Interviewer: The target is endoglucanase I from Rhynchosporium, and the binder is a nanobody directed at a patch of loops, strands and a little helix.

Target sequence: MPIKIQDLQHINIEMQWTYGLGSEPAVSTNVSDLIRYNVNTNVAIDMFLDDAQENSESSTQAKFEIMVWFASWGNNTFPIGFGNTTVSTYVLNGTTFNLYVGQNSNKQEVFTWLATNQTETFVGDITPLLSEITTMGNTSYPTGSTYLGHLSLGSEAFSANTSVIFTVPTLSLDIQGQPK

Starting nanobody: QVQLQESGGGLVQAGGSLRLSCAASGGDIIDYAMAWFRQAPGKAREFAAGIRWFNGYTDYEDSVKGRFTISRDNAKNTMYLQMNSLKPEDTAVYYCAAVLANLVDDFADEDDYDYWGKGTQVTVSS

Structure prediction before any mutation:
Amino acid sequence: MPIKIQDLQHINIEMQWTYGLGSEPAVSTNVSDLIRYNVNTNVAIDMFLDDAQENSESSTQAKFEIMVWFASWGNNTFPIGFGNTTVSTYVLNGTTFNLYVGQNSNKQEVFTWLATNQTETFVGDITPLLSEITTMGNTSYPTGSTYLGHLSLGSEAFSANTSVIFTVPTLSLDIQGQPK
Amino acid sequence: QVQLQESGGGLVQAGGSLRLSCAASGGDIIDYAMAWFRQAPGKAREFAAGIRWFNGYTDYEDSVKGRFTISRDNAKNTMYLQMNSLKPEDTAVYYCAAVLANLVDDFADEDDYDYWGKGTQVTVSS
């Protein structure tokens, strides 16, 4: 990377995760425990994009941020643009994602695909979630010529009243583009 | 635009169980926080349980913790209140309520809720 959205063949992800309290990896996520200790966090893919290749590699200079939220917990955990009308819905490998759009404090346009059914695993190609945005006919959105310059998988821990541990026993990421 | 309809109320003996349902229509309910409130005869309406639809965050009034469980079924756009170990003091009209999730911080603040059901009567006999 960077690589243009139109040149992506796939972004294949295999990921398993749990969220636990303290320092010991959890076998499974206990949502009641997360609520008890006011844990506000997500499990997400975070991508930065720009029409300029060099800018797409910078989380602060990129024009666009595309996120995929596989899970979230807490009373204060919302994607940017939540509360606005859902822009689109997409079903990917049996998981329904709703799209929310808004600006963050850096004036980046943030696109968040929020899973409506939360699990502790995901297996699939997420490229359709990027290409779907490019086809919506909005001139302020990314296009097929927009570069994906940065991709990370993980958790945004916004707050908690105790120590938390995010555990990822399985992680596979394969990003493939078409040769020019 | 959101419309709420409660069901499942009735007469039950103390120590018994009952499940209330709140069917929602007319909106994309995933964006909403929902709650159960109850009003006993001669008392102010009080919070019982709340749920944030999209991530399943829940909170309960202290007097019902461990006995009541709030849940949701995304396919049916329906919230439930499972009430176990019922006591005569649980006798009330139970209301479901809804508001956009980012507009409420404390589920117990009944003035924040935009949409209300008509209520369903629960009577617990001794």

How do they meet?

Designer: Every structure and outcome here is a computed view of the interface, not a laboratory measurement. Numbering runs sequentially along each chain, without an antibody scheme. CDR1 lies against target Y100 and T116, CDR2 spans target I35, G74, N75, F78 and F82, and CDR3 shares those two phenylalanines.

Interviewer: The first trial makes N55V and D105N. In CDR2, N55 touches target S72 and hydrogen-bonds to the G74 backbone, while the backbone of CDR3's D105 bonds to target N75. Better binder or worse?

Designer: Far worse, by prediction. No reliable pose emerges, so neither mutation can be singled out.

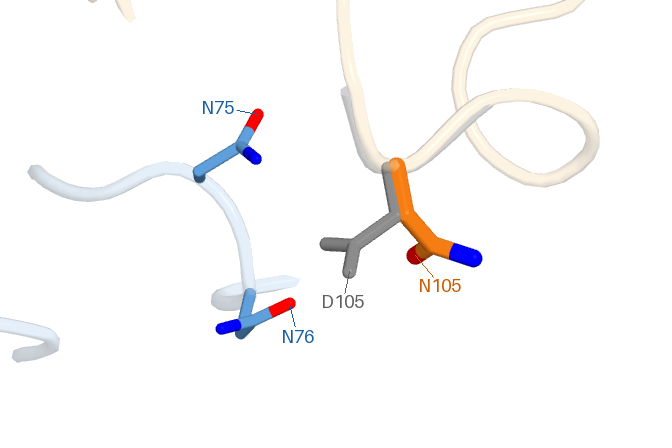
D105N, overlaid on the earlier pose near target N75 and N76, with the old side chain gray, the new one orange and target residues blue. Throughout, dashed lines are the polar contacts of just the one model drawn; the description keeps to bonds found in a majority of the models.

Interviewer: Next come D31H in CDR1 and R52I in CDR2. D31 hydrogen-bonds to target Y100, and R52 to target N75. Stronger or weaker than the start?

Designer: Predicted stronger, making this the best design so far. H31 keeps the Y100 bond, lies along target residues 82 to 86, and bonds to T86 and the G83 and N84 backbones. I52 simply rests against N75. Histidine's flat, polar ring may suit that loop, though the mutations share the credit.

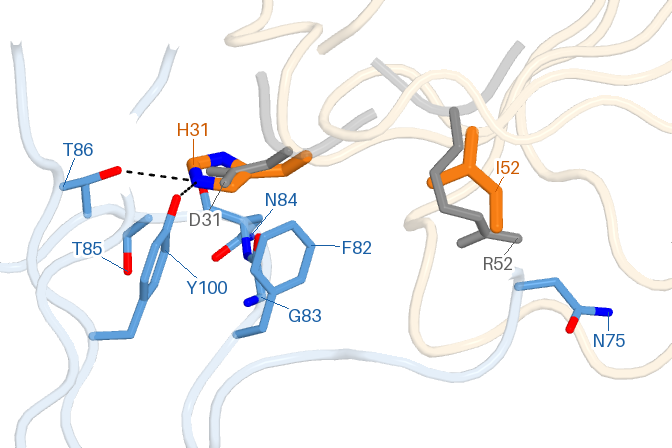
D31H and R52I, with target N75, F82 to T86 and Y100.

Interviewer: Should N55A with G56V enhance or reduce affinity? N55 bonds to target G74, and its neighbour G56 has no steady contact.

Designer: A sharp reduction is expected, and the binder's placement becomes uncertain. Losing the amide or glycine's flexibility could be responsible.

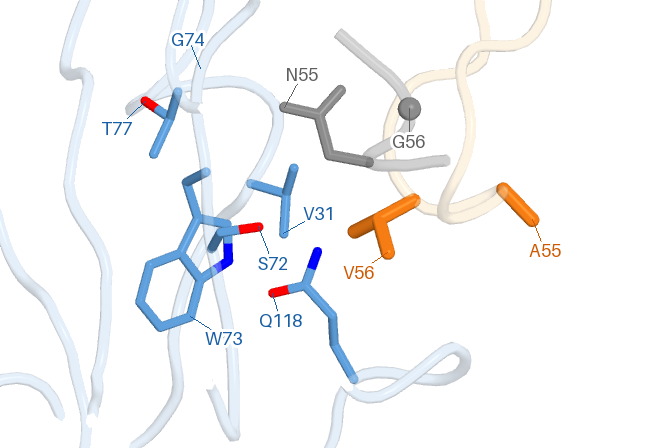
N55A and G56V, with target V31, S72, W73 and G74.

Interviewer: Would N55D and Y57E compromise the hold? Besides that G74 bond, this involves CDR2's Y57, which lies against target I35, G74 and N75.

Designer: Yes, severely, the prediction suggests. Without a dependable pose, I can only suspect that two added negative charges suit this uncharged patch poorly.

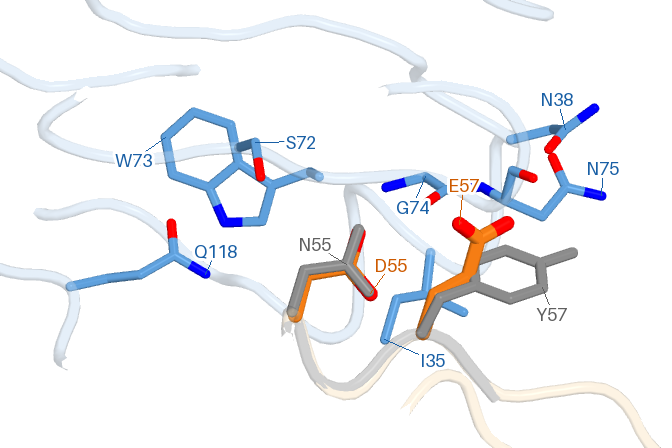
N55D and Y57E, overlaid on the earlier pose near target I35, G74 and N75.

Interviewer: In CDR1, I30 touches target T116. Is I30F worth making?

Designer: Probably, since a binding gain is predicted, and it is carried forward. F30 reaches target L114 as well as T116. The larger ring plausibly covers more hydrophobic surface, outweighing H31's lost bonds to target N84 and T86.

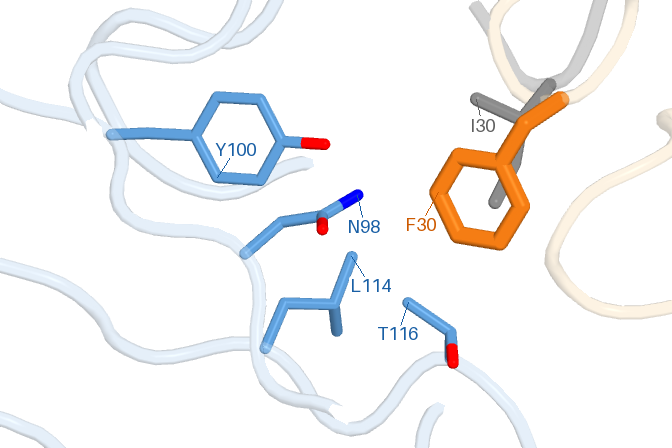
I30F, with target Y100, L114 and T116.

Interviewer: H31 now touches target F82, G83 and Y100, bonding to the last. Does H31W make a better or worse binder?

Designer: A much worse one, as modelled. W31 adds target P79 and L114 and bonds to the N84 backbone, but loses the Y100 bond. Binder F30, F54 and L100 each lose a contact too, so despite gains elsewhere, the bulk may shift the fit.

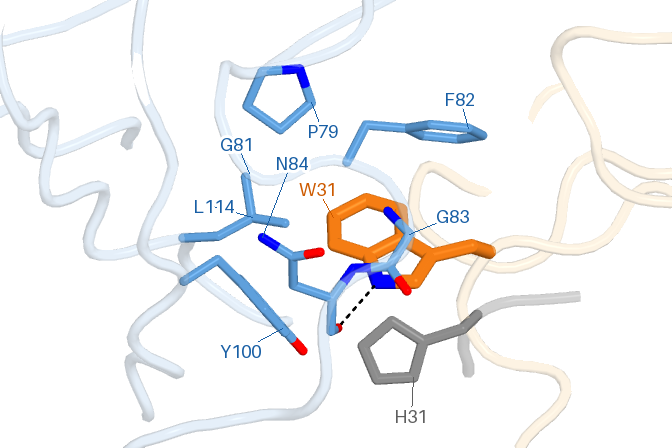
H31W, with target P79, F82, N84, Y100 and L114.

Interviewer: CDR2's F54 sits against target F78, F82 and L114. Is F54H stronger or weaker than the best design so far?

Designer: Predicted about on par, so it isn't adopted. H54 keeps those partners and bonds to the target's T77 backbone. That bond may only repay the cost of burying a more polar ring.

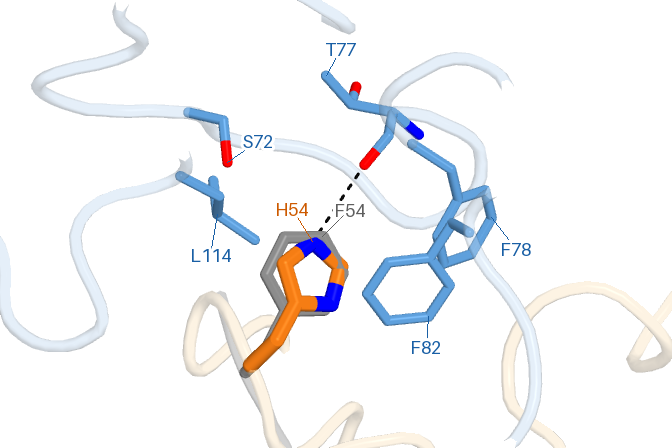
F54H, with target T77, F78, F82 and L114.

Interviewer: Take F54W, Y57S and L100N. F54 meets those target phenylalanines, Y57 the I35 patch, and CDR3's L100 touches target N84. Affinity-enhancing or reducing?

Designer: Expected to be strongly reducing. The complex has no trustworthy arrangement, so contacts can't separate crowding at binder position 54 from lost packing at the others.

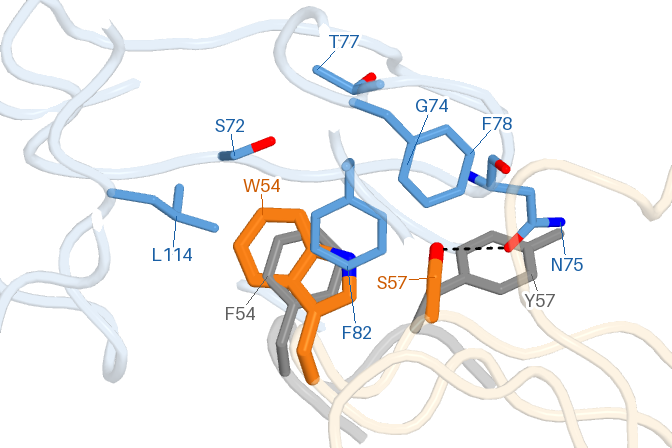
F54W and Y57S, with target G74, N75, F78 and F82.

Interviewer: Would H31Q, N55Q and Y57I loosen the grip? The old residues meet target Y100, G74 and N75 respectively, among others.

Designer: The modelled grip is far looser. Q55 adds bonds to target S72, T77 and Q118, but Q31 lacks the Y100 bond, I57 misses N75, and binder N102 leaves target F82. The new bonds apparently fail to compensate.

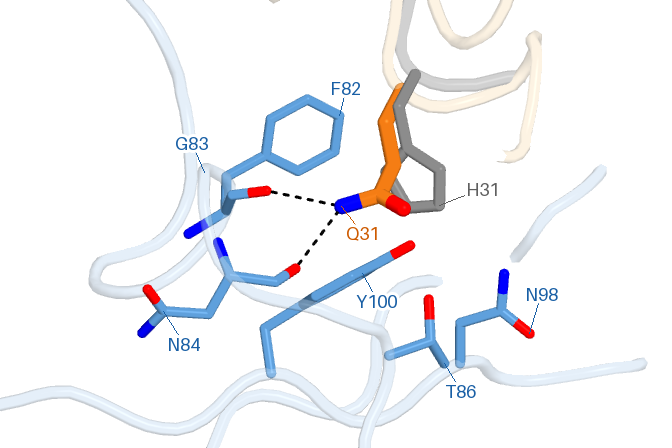
H31Q, with target F82, N84 and Y100.

Interviewer: Consider I52L, F54H and T58F, all in CDR2. I52 touches target N75, F54 meets target F78, F82 and L114, and T58 only grazes target I35. Worth it?

Designer: Probably, yes. Binding is predicted to improve, and all three are kept. L52 stays on N75, H54 trades L114 for the T77 backbone bond, and F58 settles against S32 and I35 on the target's helix. Since F54H alone is neutral, F58's packing is a plausible explanation, but no trial isolates it.

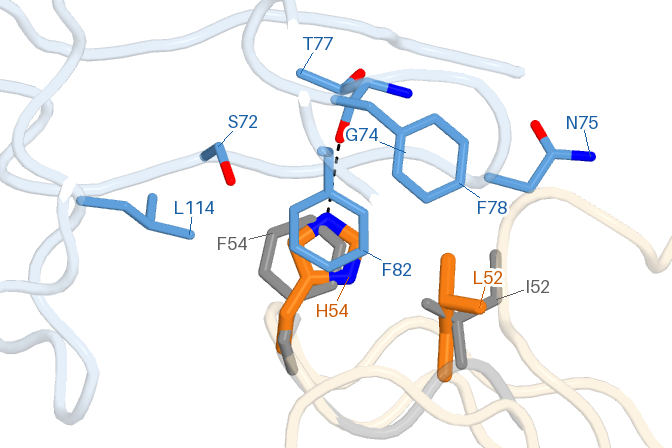
I52L and F54H, with target N75, T77, F78 and F82.

Interviewer: Y57 still covers target I35, G74 and N75. Is the binder better or worse with Y57D?

Designer: Predicted worse. D57 touches the same residues, so the contacts alone don't explain it. A small carboxylate may be a poor substitute for a ring beside hydrophobic I35.

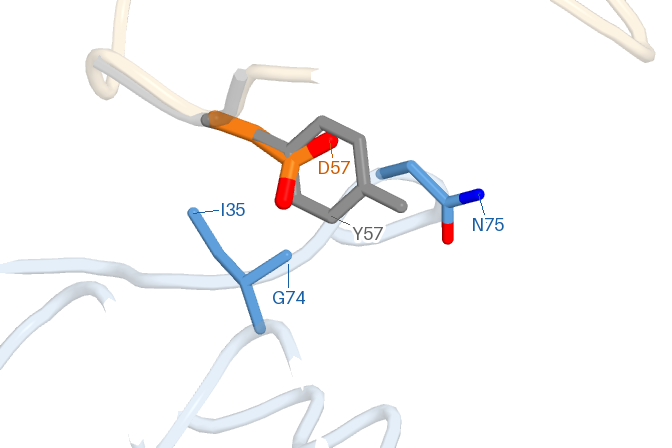
Y57D, with target I35, G74 and N75.

Interviewer: What about F30V, Y57F and A101M? F30 rests on target L114 and T116, Y57 on that same I35 patch, and CDR3's A101 on target F78. Stronger or weaker?

Designer: Computed to be far weaker. No convincing pose remains, so this doesn't establish whether the tyrosine's hydroxyl matters.

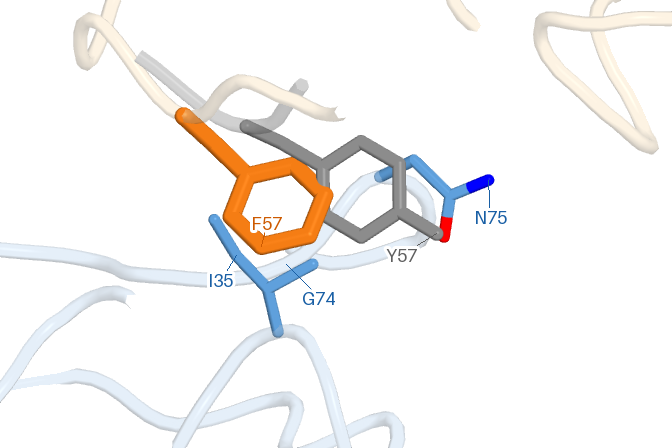
Y57F, with target I35, G74 and N75.

Interviewer: N55L alone replaces the amide that bonds to the target's G74 backbone. Should affinity rise or fall?

Designer: It is expected to fall steeply. L55 touches target S72 through N75, and its backbone bonds to target Q118, but the G74 bond is gone. Given that Q55 keeps that bond in another unsuccessful variant, asparagine's length may matter alongside its polarity.

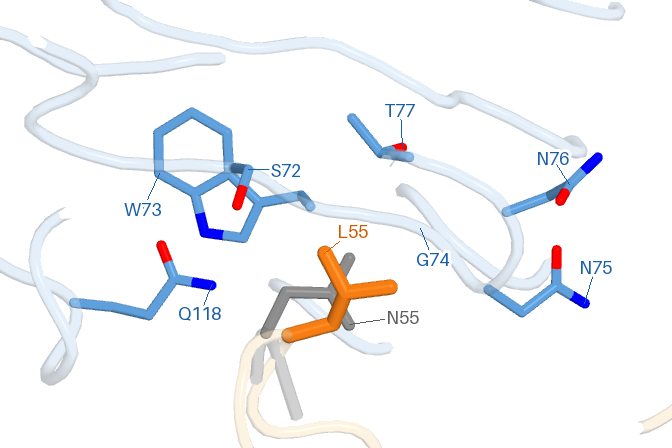
N55L, with target S72 to N75 and Q118.

Interviewer: Would H31W, H54F and L100T compromise the hold? H31 bonds to target Y100, H54 to target T77, and L100 touches target N84.

Designer: Yes, a large loss is predicted. Both bonds disappear, although W31 reaches target P79 and L114, and T100 finds no lasting partner. This echoes H31W alone, making tryptophan the leading suspect.

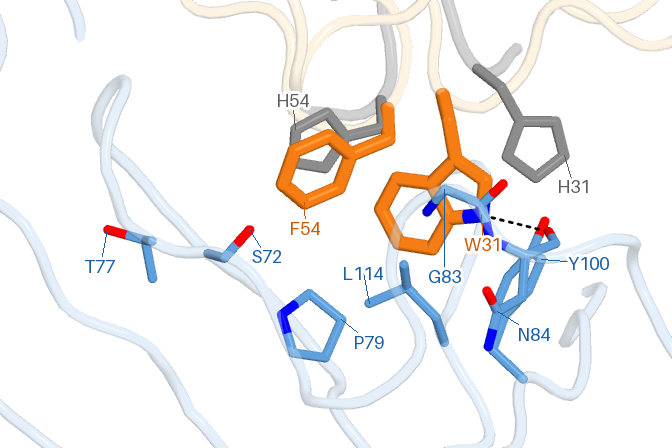
H31W and H54F, with target T77, P79, Y100 and L114.

Interviewer: Are H31T and H54V worthwhile? Besides making those bonds, H31 lines target F82 through T85, and H54 meets target F78 and F82.

Designer: Probably not, as binding is predicted to drop. T31 touches only F82 and Y100, while V54 contacts target F78, F82 and L114. Neither hydrogen-bonds to the target, and shorter reach may add to the cost.

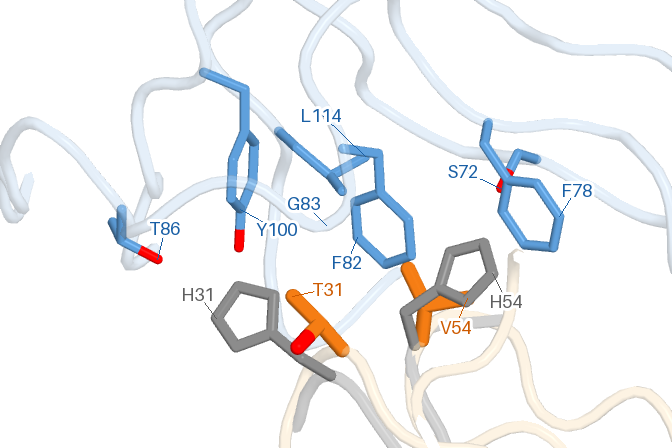
H31T and H54V, with target F78, F82, Y100 and L114.

Interviewer: And H31Y with A101F? H31 sits between that target loop and Y100, and A101 touches target F78. Better or worse?

Designer: Worse, in the prediction. Y31 bonds to target T86 and Y100, and F101 spreads over target F78, F82 and G83. However, binder positions 31 and 100 both lose target N84, so the larger rings may be nudging that loop away.

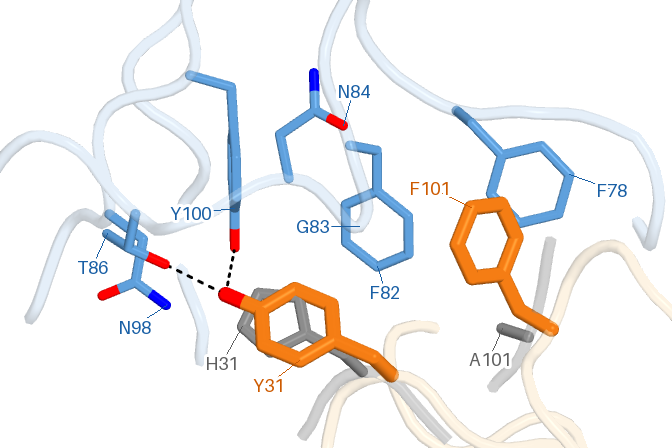
H31Y and A101F, with target F78, F82, N84, T86 and Y100.

Interviewer: Which design comes out best overall?

Designer: The one from the tenth trial, carrying I30F, D31H, R52L, F54H and T58F relative to the start. Its predicted binding is far better than the starting design's, and its interface is modelled with confidence.

Final sequence: QVQLQESGGGLVQAGGSLRLSCAASGGDIFHYAMAWFRQAPGKAREFAAGILWHNGYFDYEDSVKGRFTISRDNAKNTMYLQMNSLKPEDTAVYYCAAVLANLVDDFADEDDYDYWGKGTQVTVSS

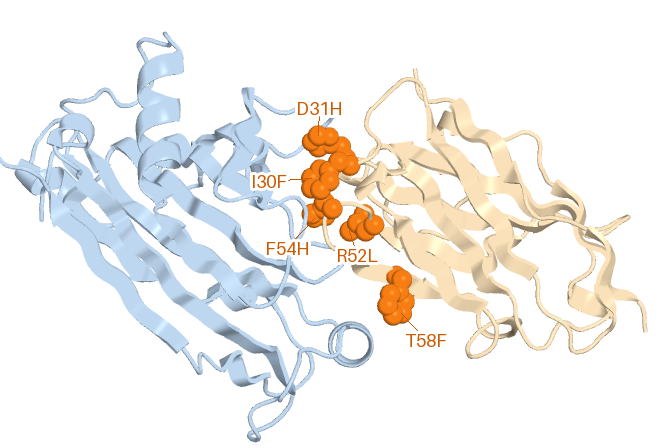
The whole final complex, with the target pale blue, the binder pale orange and side chains that differ from the start as orange spheres.

Interviewer: So what does this target want from a binder?

Designer: In CDR1, the predictions favor phenylalanine at 30, against target L114 and T116, and histidine at 31, a compact ring that bonds to target Y100 while lining the F82 loop.

In CDR2, they favor asparagine at 55 for the target's G74 backbone and tyrosine at 57 over target I35 and N75. Every variant replacing either fares worse, though mostly alongside other mutations. Position 54 takes histidine or phenylalanine against target F78 and F82. An aliphatic residue at 52 beside target N75 and an aromatic at 58 on the helix are supported only in combinations. In CDR3, leucine at 100 and a small alanine at 101 cover target N84 and F78.

The predictions argue most directly against tryptophan at 31, leucine at 55 and aspartate at 57. They favor extending hydrophobic packing while preserving the fit of binder H31 and N55, since extra contacts gained by replacing those two bring no predicted benefit.